# Antibody design against an ABM domain-containing protein

Target sequence: MDGTGRIGRLMMMRAQPGRGSELADALVRVAEGLRGFPGCELYLVSQDRSAPDTVRVTEVWADEAAAQAALAAPAADSTAPSVNDVLAMLAGPPERVDVVPLGGVGAGDAGR

Starting Fv, with heavy chain (HC) and light chain (LC) each numbered sequentially: VH: QVQLQQSGAELVKPGASVKLSCKASGYSFTSYSMNWVRQRPEQGLEWIGWILSGWGVTQYNEKFKGKATLTTDTSSSTAYMQLSRLTSEDSAVYFCARYDVDTDSMYWGQGTLVTVSA VL: DIVMTQSPATLSVTPGDRVSLSCRASQSLDKAVHWYQQKSHESPRLLIKYASELASGIPSRFSGSGSGSDFTLSINSVEPEDVGVYYCQNTFSIRTTFGAGTKLELK

Predicted starting complex, target first:
């Protein structure tokens, strides 16, 4: 666990053919469930304009432990999708790029 | 270049467990899943499951739930598969494989032969 | 899980033959099928991606077709080096599955 700096992740998720909007909607509900979650600084869901079955998530976390806690946590309510619900919509496993948040507008205190 | 180096052949007795390893190099280990595939003698390929090394999240073929356990060690870029309660039906070559849809590449390890013999 | 059914199980050929290998899925996959070749004592090699796209470095005698639940790998003039087992793979779902394979052998 690195408690000395923020971490960022660029996630790419490819839905089964024709299910991109369904996946995007599910991930937005995941994001709403993260409202106020300790250490979650950004969870932005975007649907690829040229490939509607591709959904991207930009994440910023206070540290690795916060990100792992969010992944392990039960859903905040019974209507929020589980990890397994999201995985069931995918054509392949998610791809991940680890990044260092440098700053920006709209990310709260991420990276300053 | 991507390389997947698998551990050496195993000769084990029925009822035992074995832990196979797959050491990855040439790419960011946490960015992609690691798949495991079984190939029994004169039979086809059977997907066992995958693990996303950065998340620790897994998916298993129902047939292998309770038989296979997938883990990773991100500090050594190594994926592991433990097979438990081995029987002669588990004698096979076991491959690790990394799939990359965007580069049109499937990177396979060399396979590990497991022989279960009384 | 999605079942991939390949036929025939074995295909005996003479060099120069035109052959077709069948793969059927238990549900519609759109074009989400890959084809692999596995030669004796080797790891599988990607031949065709997404039902019809020839993988890099694969000879043009190989082609793929199909959509939905029926897929075909074709070799328009078999060469002796094509001996091996051919597998289709479901890439529609994160829970991938393979067919049992078609063994291509020389007469």
């Amino acid at each position: 666990m690195d408690g000395t700096g923020r971490i960022g992740r660029l996630m790419m998720m490819r839905a089964q053919p024709g299910r991109g909007s369904e996946l995007a909607d599910a991930l937005v509900r995941v994001a709403e469930g993260l409202r106020g979650f300790p250490g979650c600084e950004l969870y932005l869901v975007s649907q690829d304009r040229s490939a509607p079955d591709t959904v991207r998530v930009t994440e910023v976390w206070a540290d690795e432990a916060a990100a792992q806690a969010a992944l392990a946590a039960p859903a905040a309510d019974s209507t929020a999708p589980s990890v397994n619900d999201v995985l069931a919509m995918l054509a392949g496993p998610p791809e991940r790029v680890d990044v260092v948040p440098l700053g920006g507008v709209g990310a709260g205190d991420a990276g300053r | 270049q991507v390389q997947l180096q698998q551990s050496g052949a195993e000769l084990v007795k029925p009822g035992a467990s074995v832990k196979l390893s797959c050491k990855a190099s040439g790419y960011s280990f946490t960015s992609y899943s690691m798949n495991w595939v079984r190939q029994r003698p004169e039979q086809g390929l059977e997907w066992i499951g995958w693990i996303l090394s950065g998340w620790g999240v897994t998916q298993y073929n129902e047939k292998f739930k309770g038989k296979a356990t997938l883990t990773t060690d991100t500090s050594s870029s190594t994926a592991y598969m433990q097979l438990s309660r081995l029987t002669s039906e588990d004698s096979a070559v076991y491959f690790c494989a990394r799939y990359d849809v965007d580069t049109d590449s499937m990177y396979w390890g060399q396979g590990t032969l497991v022989t279960v013999s009384a | 899980d999605i079942v991939m059914t390949q036929s025939p199980a074995t295909l005996s050929v003479t060099p120069g033959d035109r052959v077709s290998l069948s793969c059927r899925a238990s549900q519609s996959l759109d074009k989400a099928v890959h084809w692999y070749q596995q030669k004796s004592h080797e790891s599988p090699r990607l031949l065709i991606k997404y039902a019809s796209e020839l993988a890099s470095g694969i000879p043009s005698r190989f082609s793929g077709s199909g959509s939905g639940s029926d897929f075909t790998l074709s070799i328009n003039s078999v060469e002796p080096e094509d001996v091996g087992v051919y597998y289709c793979q479901n890439t529609f779902s994160i829970r991938t599955t393979f067919g049992a394979g078609t063994k291509l052998e020389l007469k």

All structures and binding effects here are computed predictions, not measurements.

## Round 1: HC Ser31Asn, Ser33Ile and Trp55Gln

Do these substitutions damage predicted binding? They do, severely, so the starting design remains the parent, the best design so far.

In the parent, HC Ser31 hydrogen-bonds to the backbone of target Arg96, HC Ser33 rests on target Pro93, and HC Trp55 covers target Met11, Leu71 and Pro94. Glutamine would suit that hydrophobic patch poorly, but the variant cannot be placed reliably, so the cause is uncertain.

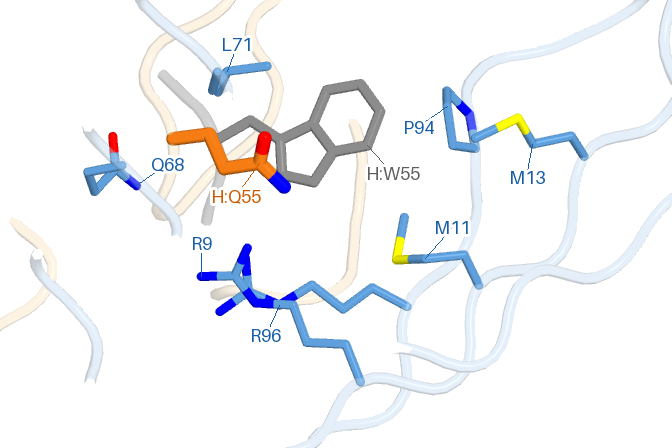
HC Trp55Gln is overlaid on the parent's pose near target Met11, Leu71 and Pro94, with the old side chain gray, the new orange and target residues blue. The close-ups each come from a single predicted structure, whose polar contacts are dashed; the text follows the consensus of the predictions, so the two can differ.

## Round 2: HC Thr30Trp, Ser31Phe and Asp100Arg

Does this set improve, impair or maintain binding? It likely impairs it greatly and is dropped.

HC Trp30 and Phe31 lie against target Val97 and Arg96, but the old hydrogen bonds to target Asp98 and the Arg96 backbone disappear. HC Arg100 removes a like charge near target Glu95 without finding a steady partner. Bulk seems a poor substitute for hydrogen bonds along this target strand.

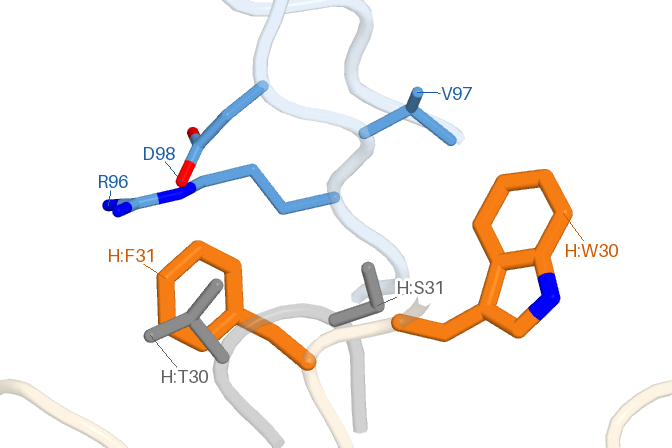
HC Thr30Trp and Ser31Phe are shown with target Arg96, Val97 and Asp98.

## Round 3: HC Ser31Asp and Ser33Tyr, LC Ser93Gly

Would these make the binder better? Probably not; it looks far worse, and the parent stays.

The substitutions alter the HC residues facing target Arg96 and Pro93, and an LC serine that only grazes target Gln16, Leu90 and Ala91. Tyrosine may crowd the proline, though no dependable pose emerges to show this.

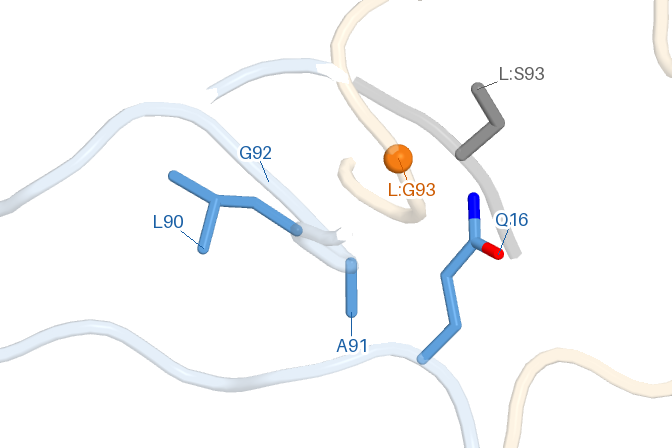
LC Ser93Gly is shown with target Gln16, Leu90, Ala91 and Gly92.

## Round 4: HC Thr30Ile, Tyr32Phe and Gly54Arg

True or false: does this variant bind less tightly than the parent? True, by a large predicted margin, so it is discarded.

Isoleucine lacks the hydroxyl that HC Thr30 offers target Asp98, and phenylalanine removes the hydroxyl from the HC ring lying on target Glu95. HC Arg54 adds bulk and positive charge near target Arg96. The variant's pose is too uncertain to separate these possible causes.

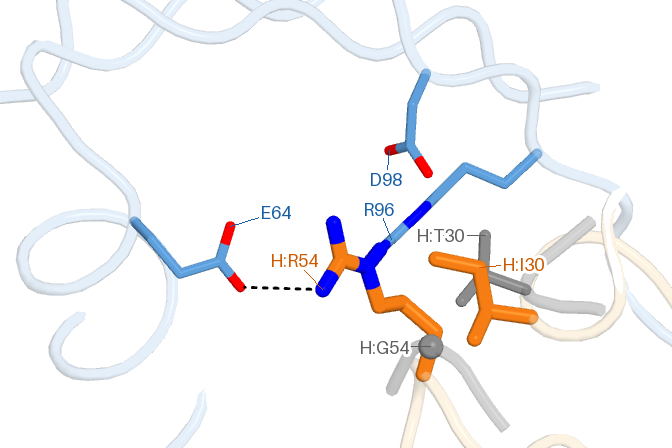
HC Gly54Arg and Thr30Ile are shown with target Glu64, Arg96 and Asp98.

## Round 5: HC Ser33Asp and Gly54Leu

Does this pair harm binding? It does; predicted binding falls sharply, and the parent stands.

HC Asp33 keeps the contact with target Pro93 but sets a charge against its nonpolar ring. HC Leu54 reaches target Met11 and Arg96, while HC Trp55 leaves Met11 for target Val83 and Val86. HC Ser31 loses its backbone-to-backbone bond with target Arg96, suggesting that the new packing disturbs the fit.

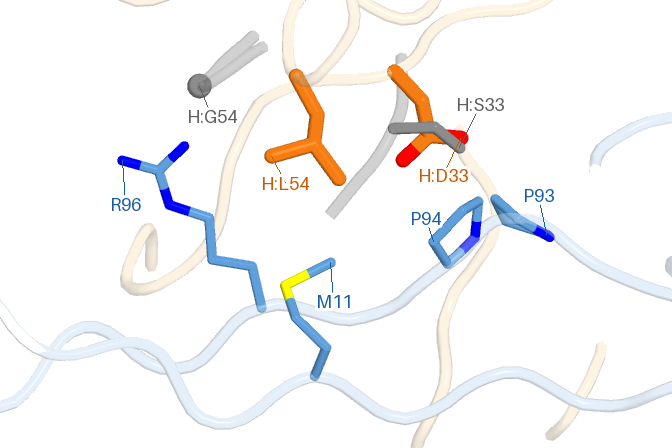
HC Gly54Leu and Ser33Asp are shown with target Met11, Pro93, Pro94 and Arg96.

## Round 6: HC Ser31Arg, LC Thr91His

Is binding improved, impaired or maintained here? It is likely maintained, and neither substitution is kept.

HC Arg31 preserves the backbone pairing with target Arg96 and adds a salt bridge to target Glu95. LC His91, like the threonine before it, stays peripheral. A new salt bridge need not bring a gain, perhaps because both charges must shed water to form it.

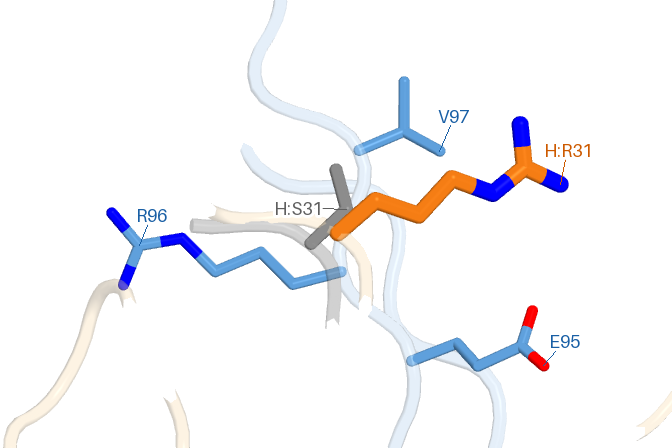
HC Ser31Arg is shown with target Glu95, Arg96 and Val97.

## Round 7: HC Asp102Glu, LC Phe92Tyr

Would this pair make a better binder? Probably not; it looks unchanged, so the parent stays.

The longer HC Glu102 trades a salt bridge with target Arg14 for one with target Arg56, and loses the like-charge contact with target Glu95. LC Tyr92 lies on target Gln16 and Pro17 as phenylalanine did. New hydrogen bonds, from HC Val101 to target Glu95 and LC Tyr50 to target Arg14, bring no net predicted benefit.

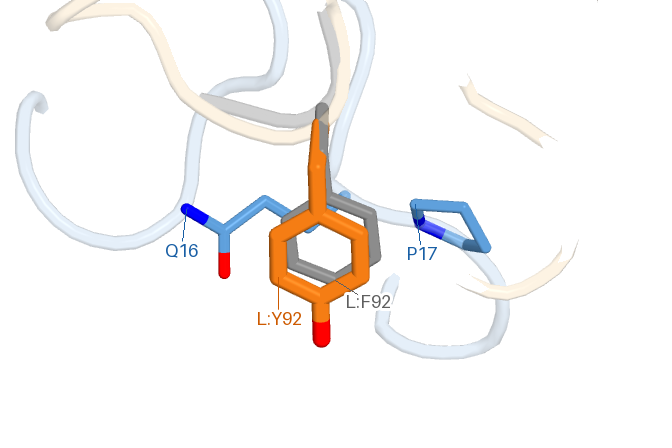
LC Phe92Tyr is shown with target Gln16 and Pro17.

## Round 8: HC Ser33Asn, LC Asp30Ser

Is it true that this variant binds less tightly than the parent? It is, in the prediction, and the pair is dropped.

HC Asn33 still meets target Pro93, but HC Trp50 loses its hold on that proline. LC Ser30 gives up the aspartate's contact with target Pro17. Either loss could outweigh the packing gained elsewhere.

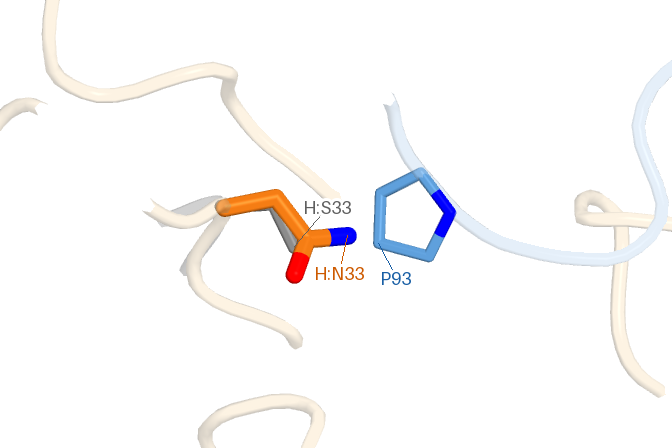
HC Ser33Asn is shown with target Pro93.

## Round 9: HC Tyr32His and Ser33Met, LC Thr91Ile

Do these substitutions weaken binding? They are predicted to, so the parent remains.

HC His32 loses the tyrosine's contact with target Glu95, HC Met33 stays on target Pro93, and LC Ile91 remains marginal. The hydrogen bonds from HC Thr30 and Ser31 to target Asp98 and Arg96 vanish, suggesting that this antibody loop no longer sits properly against the strand.

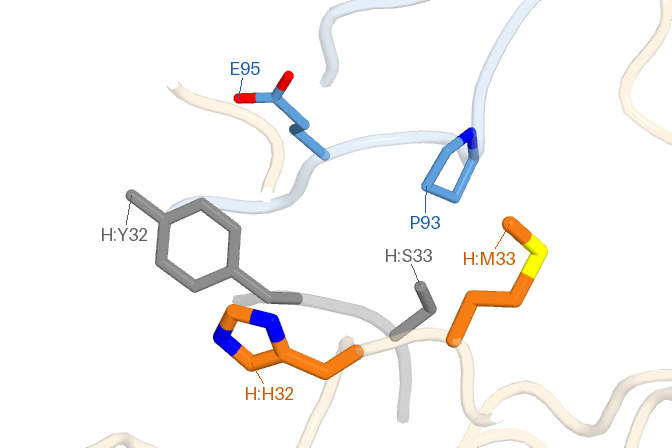
HC Ser33Met and Tyr32His are shown with target Pro93 and Glu95.

## Round 10: HC Ser33Ala and Trp55Phe

Does this pair improve, impair or maintain binding? It likely improves it, and the variant becomes the parent.

HC Ala33 offers target Pro93 a small nonpolar surface, plausibly a better match than the larger residues tried there. HC Phe55 keeps target Met11 and Leu71 and adds Arg9 and Arg96, while HC Leu52 takes over the contact with target Pro94. Neither substitution can be credited alone.

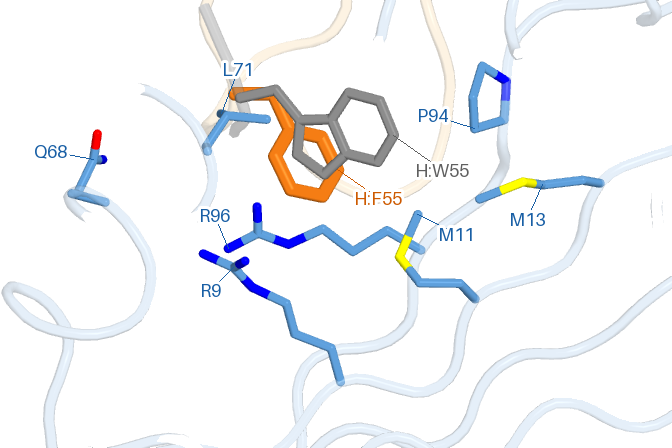
HC Trp55Phe is shown with target Arg9, Met11, Leu71, Pro94 and Arg96.

## Round 11: HC Phe55Leu, LC Phe92Thr

Would these improve the binder? Probably not; it looks worse, and both phenylalanines stay.

HC Leu55 retains target Leu71 and Arg96 but no longer reaches Arg9 or Met11. LC Thr92 only brushes target Gln16 and Pro17, and LC Asp30 also loses Pro17. The smaller side chains seem to leave both patches less well covered.

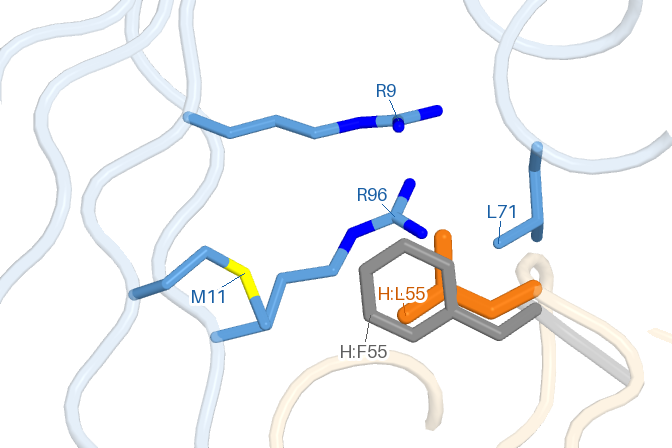
HC Phe55Leu is shown with target Arg9, Met11, Leu71 and Arg96.

## Round 12: HC Ser31Thr and Gly54Ser

True or false: is this variant a weaker binder than the parent? True, as modelled, so it is set aside.

HC Thr31 keeps the serine's hydrogen bonds to target Arg96, and HC Ser54 adds another to that residue. However, HC Thr30 loses target Asp98 and HC Phe55 loses target Leu71. Even small additions around Arg96 may displace useful neighbors.

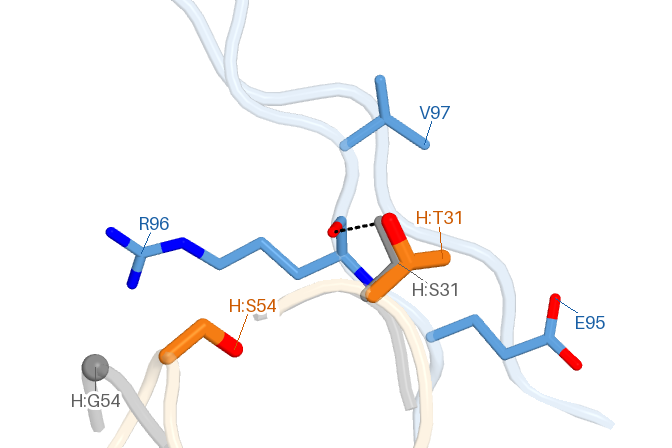
HC Ser31Thr and Gly54Ser are shown with target Glu95, Arg96 and Val97.

## Round 13: HC Leu52Phe and Asp100Ser, LC Ser93Thr

Does this set damage binding? It doesn't; predicted binding improves, and all three substitutions enter the parent.

HC Phe52 extends the leucine's contact with target Pro94 to Met11 and Glu95. HC Ser100 hydrogen-bonds to target Glu95, where the aspartate had no steady partner, and HC Gly54 gains a backbone hydrogen bond with target Arg96. LC Thr93 stays peripheral. Broader packing and a neutral partner for the glutamate plausibly help, though their effects cannot be separated.

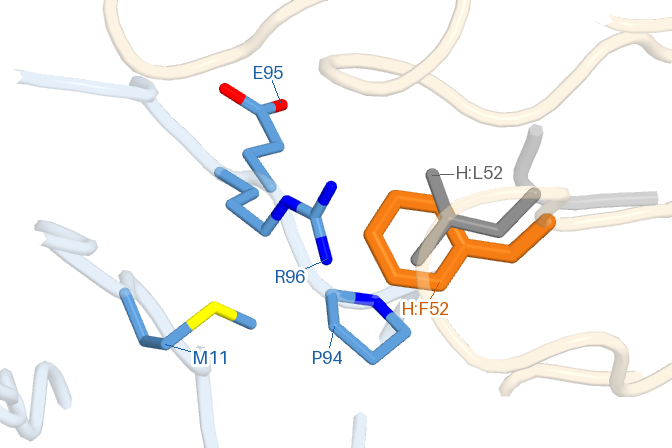
HC Leu52Phe is shown with target Met11, Pro94, Glu95 and Arg96.

## Round 14: HC Tyr99Arg, LC Leu29Tyr

Is binding improved, impaired or maintained by this pair? It is likely much impaired, and the parent stays.

HC Tyr99 only skims target Glu95, and arginine instead skims target Ala91 and Gly92. LC Tyr29 meets target Pro17 more fully than leucine does. These contacts don't explain the drop; the original residues may support the antibody's own loops.

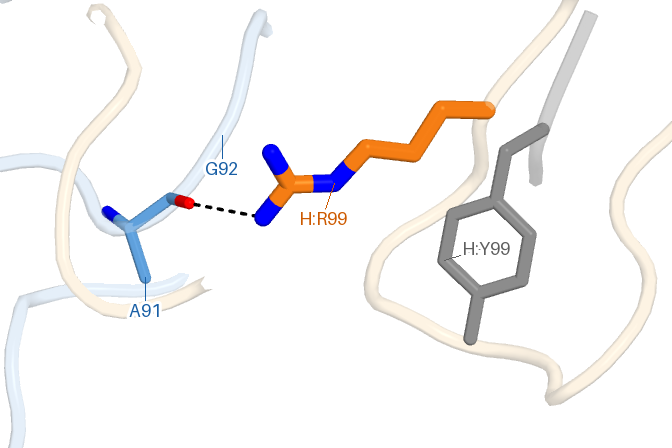
HC Tyr99Arg is shown with target Ala91 and Gly92.

## Round 15: HC Thr30Gln, LC Phe92Val

Would these make the binder better? Probably not; it looks about the same, so neither is adopted.

HC Gln30 moves the threonine's hydrogen bond from target Asp98 to Arg96, and LC Val92 keeps the contact with target Pro17. Both positions seem tolerant when their general role is preserved.

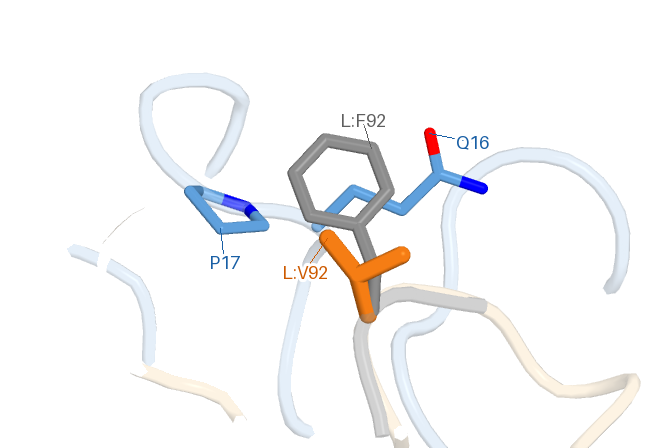
LC Phe92Val is shown with target Gln16 and Pro17.

## Round 16: HC Phe55Trp and Asp102Glu

Is it true that this variant binds less tightly than the parent? No, it is predicted to bind more tightly, and it becomes the parent.

Here HC Phe55 touches only target Met11 and Leu71, whereas the restored tryptophan also spans Met13, Val83, Val86, Leu87 and Pro94. HC Glu102 keeps the salt bridge this parent makes with target Arg56, and packs against target Glu95 without the aspartate's like-charge contact.

The tryptophan covers more than it did at the start, perhaps because its neighbors have changed. Asp102Glu brought no gain in round 7's pairing, but its share here is unresolved.

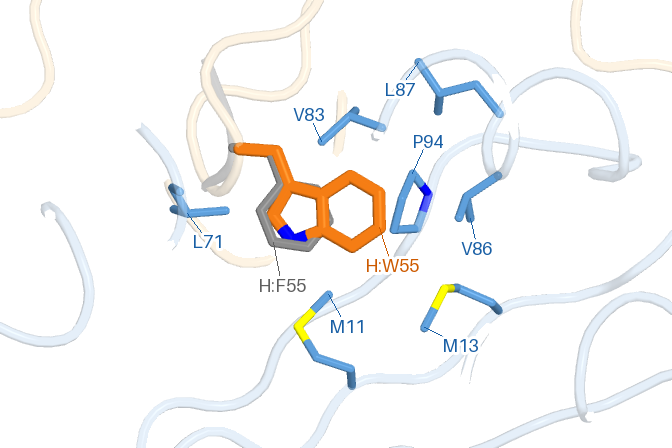
HC Phe55Trp is shown with target Met11, Met13, Leu71, Val83, Val86, Leu87 and Pro94.

## Round 17: HC Val101Ala, LC Phe92Leu

Does this pair harm binding? It doesn't; predicted binding holds steady, and the parent is retained.

HC Ala101 loses target Met12 but keeps target Arg14 and the backbone hydrogen bond with Glu95, which may matter more than side-chain size. LC Leu92 stays on target Pro17.

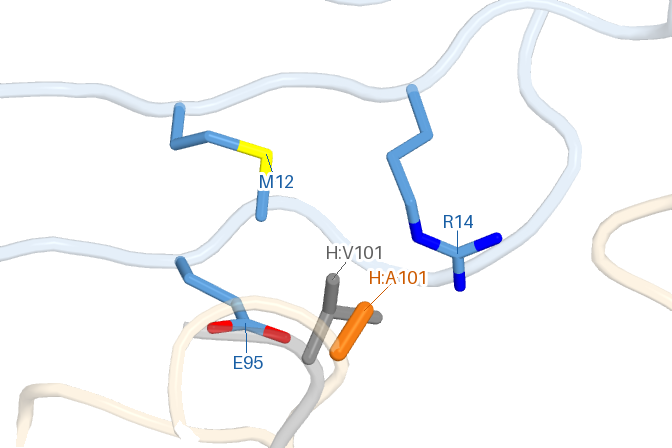
HC Val101Ala is shown with target Met12, Arg14 and Glu95.

## What the predictions favor

The best design comes from round 16 and is predicted to bind far better than the start, with a confidently modelled interface. It carries HC Ser33Ala, Leu52Phe, Asp100Ser and Asp102Glu, plus LC Ser93Thr.

Final sequence: VH: QVQLQQSGAELVKPGASVKLSCKASGYSFTSYAMNWVRQRPEQGLEWIGWIFSGWGVTQYNEKFKGKATLTTDTSSSTAYMQLSRLTSEDSAVYFCARYSVETDSMYWGQGTLVTVSA VL: DIVMTQSPATLSVTPGDRVSLSCRASQSLDKAVHWYQQKSHESPRLLIKYASELASGIPSRFSGSGSGSDFTLSINSVEPEDVGVYYCQNTFTIRTTFGAGTKLELK

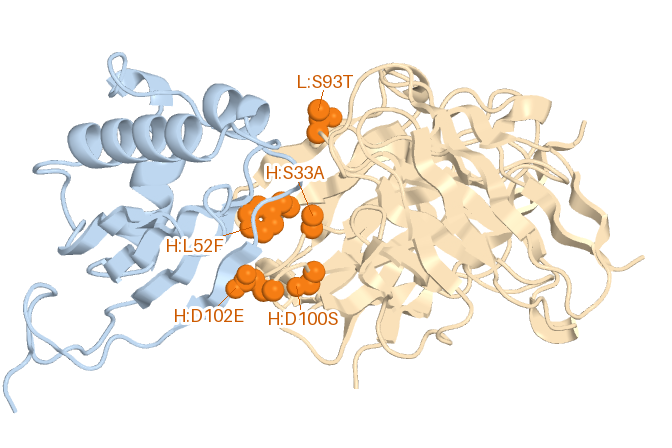
The final complex shows the target in pale blue, the binder in pale orange and side chains that differ from the start as orange spheres.

The predictions favor aromatic cover for the target's hydrophobic patch. HC Trp55 spans target Met11, Met13 and the helical residues Leu71, Val83, Val86 and Leu87, with HC Phe52 alongside on target Pro94. Target Pro93 suits a small HC Ala33 together with HC Trp50. LC Ile94, never varied, adds packing and a backbone hydrogen bond at target Leu90.

Along the target strand from Glu95 to Asp98, they favor hydrogen bonding: from polar HC Thr30, the backbones of HC Ser31, Gly54 and Val101, and neutral HC Ser100. An acidic HC residue 102 pairs with target Arg56. On target Pro17, LC position 92 accepts various hydrophobic or aromatic residues.

They disfavor anything larger than serine at HC 33, any side chain at HC 54, nonaromatic residues at HC 55, and replacing HC Tyr32 or Tyr99. These warnings all come from combined substitutions. Above all, avoid adding contacts at the expense of the hydrogen bonds to the target strand.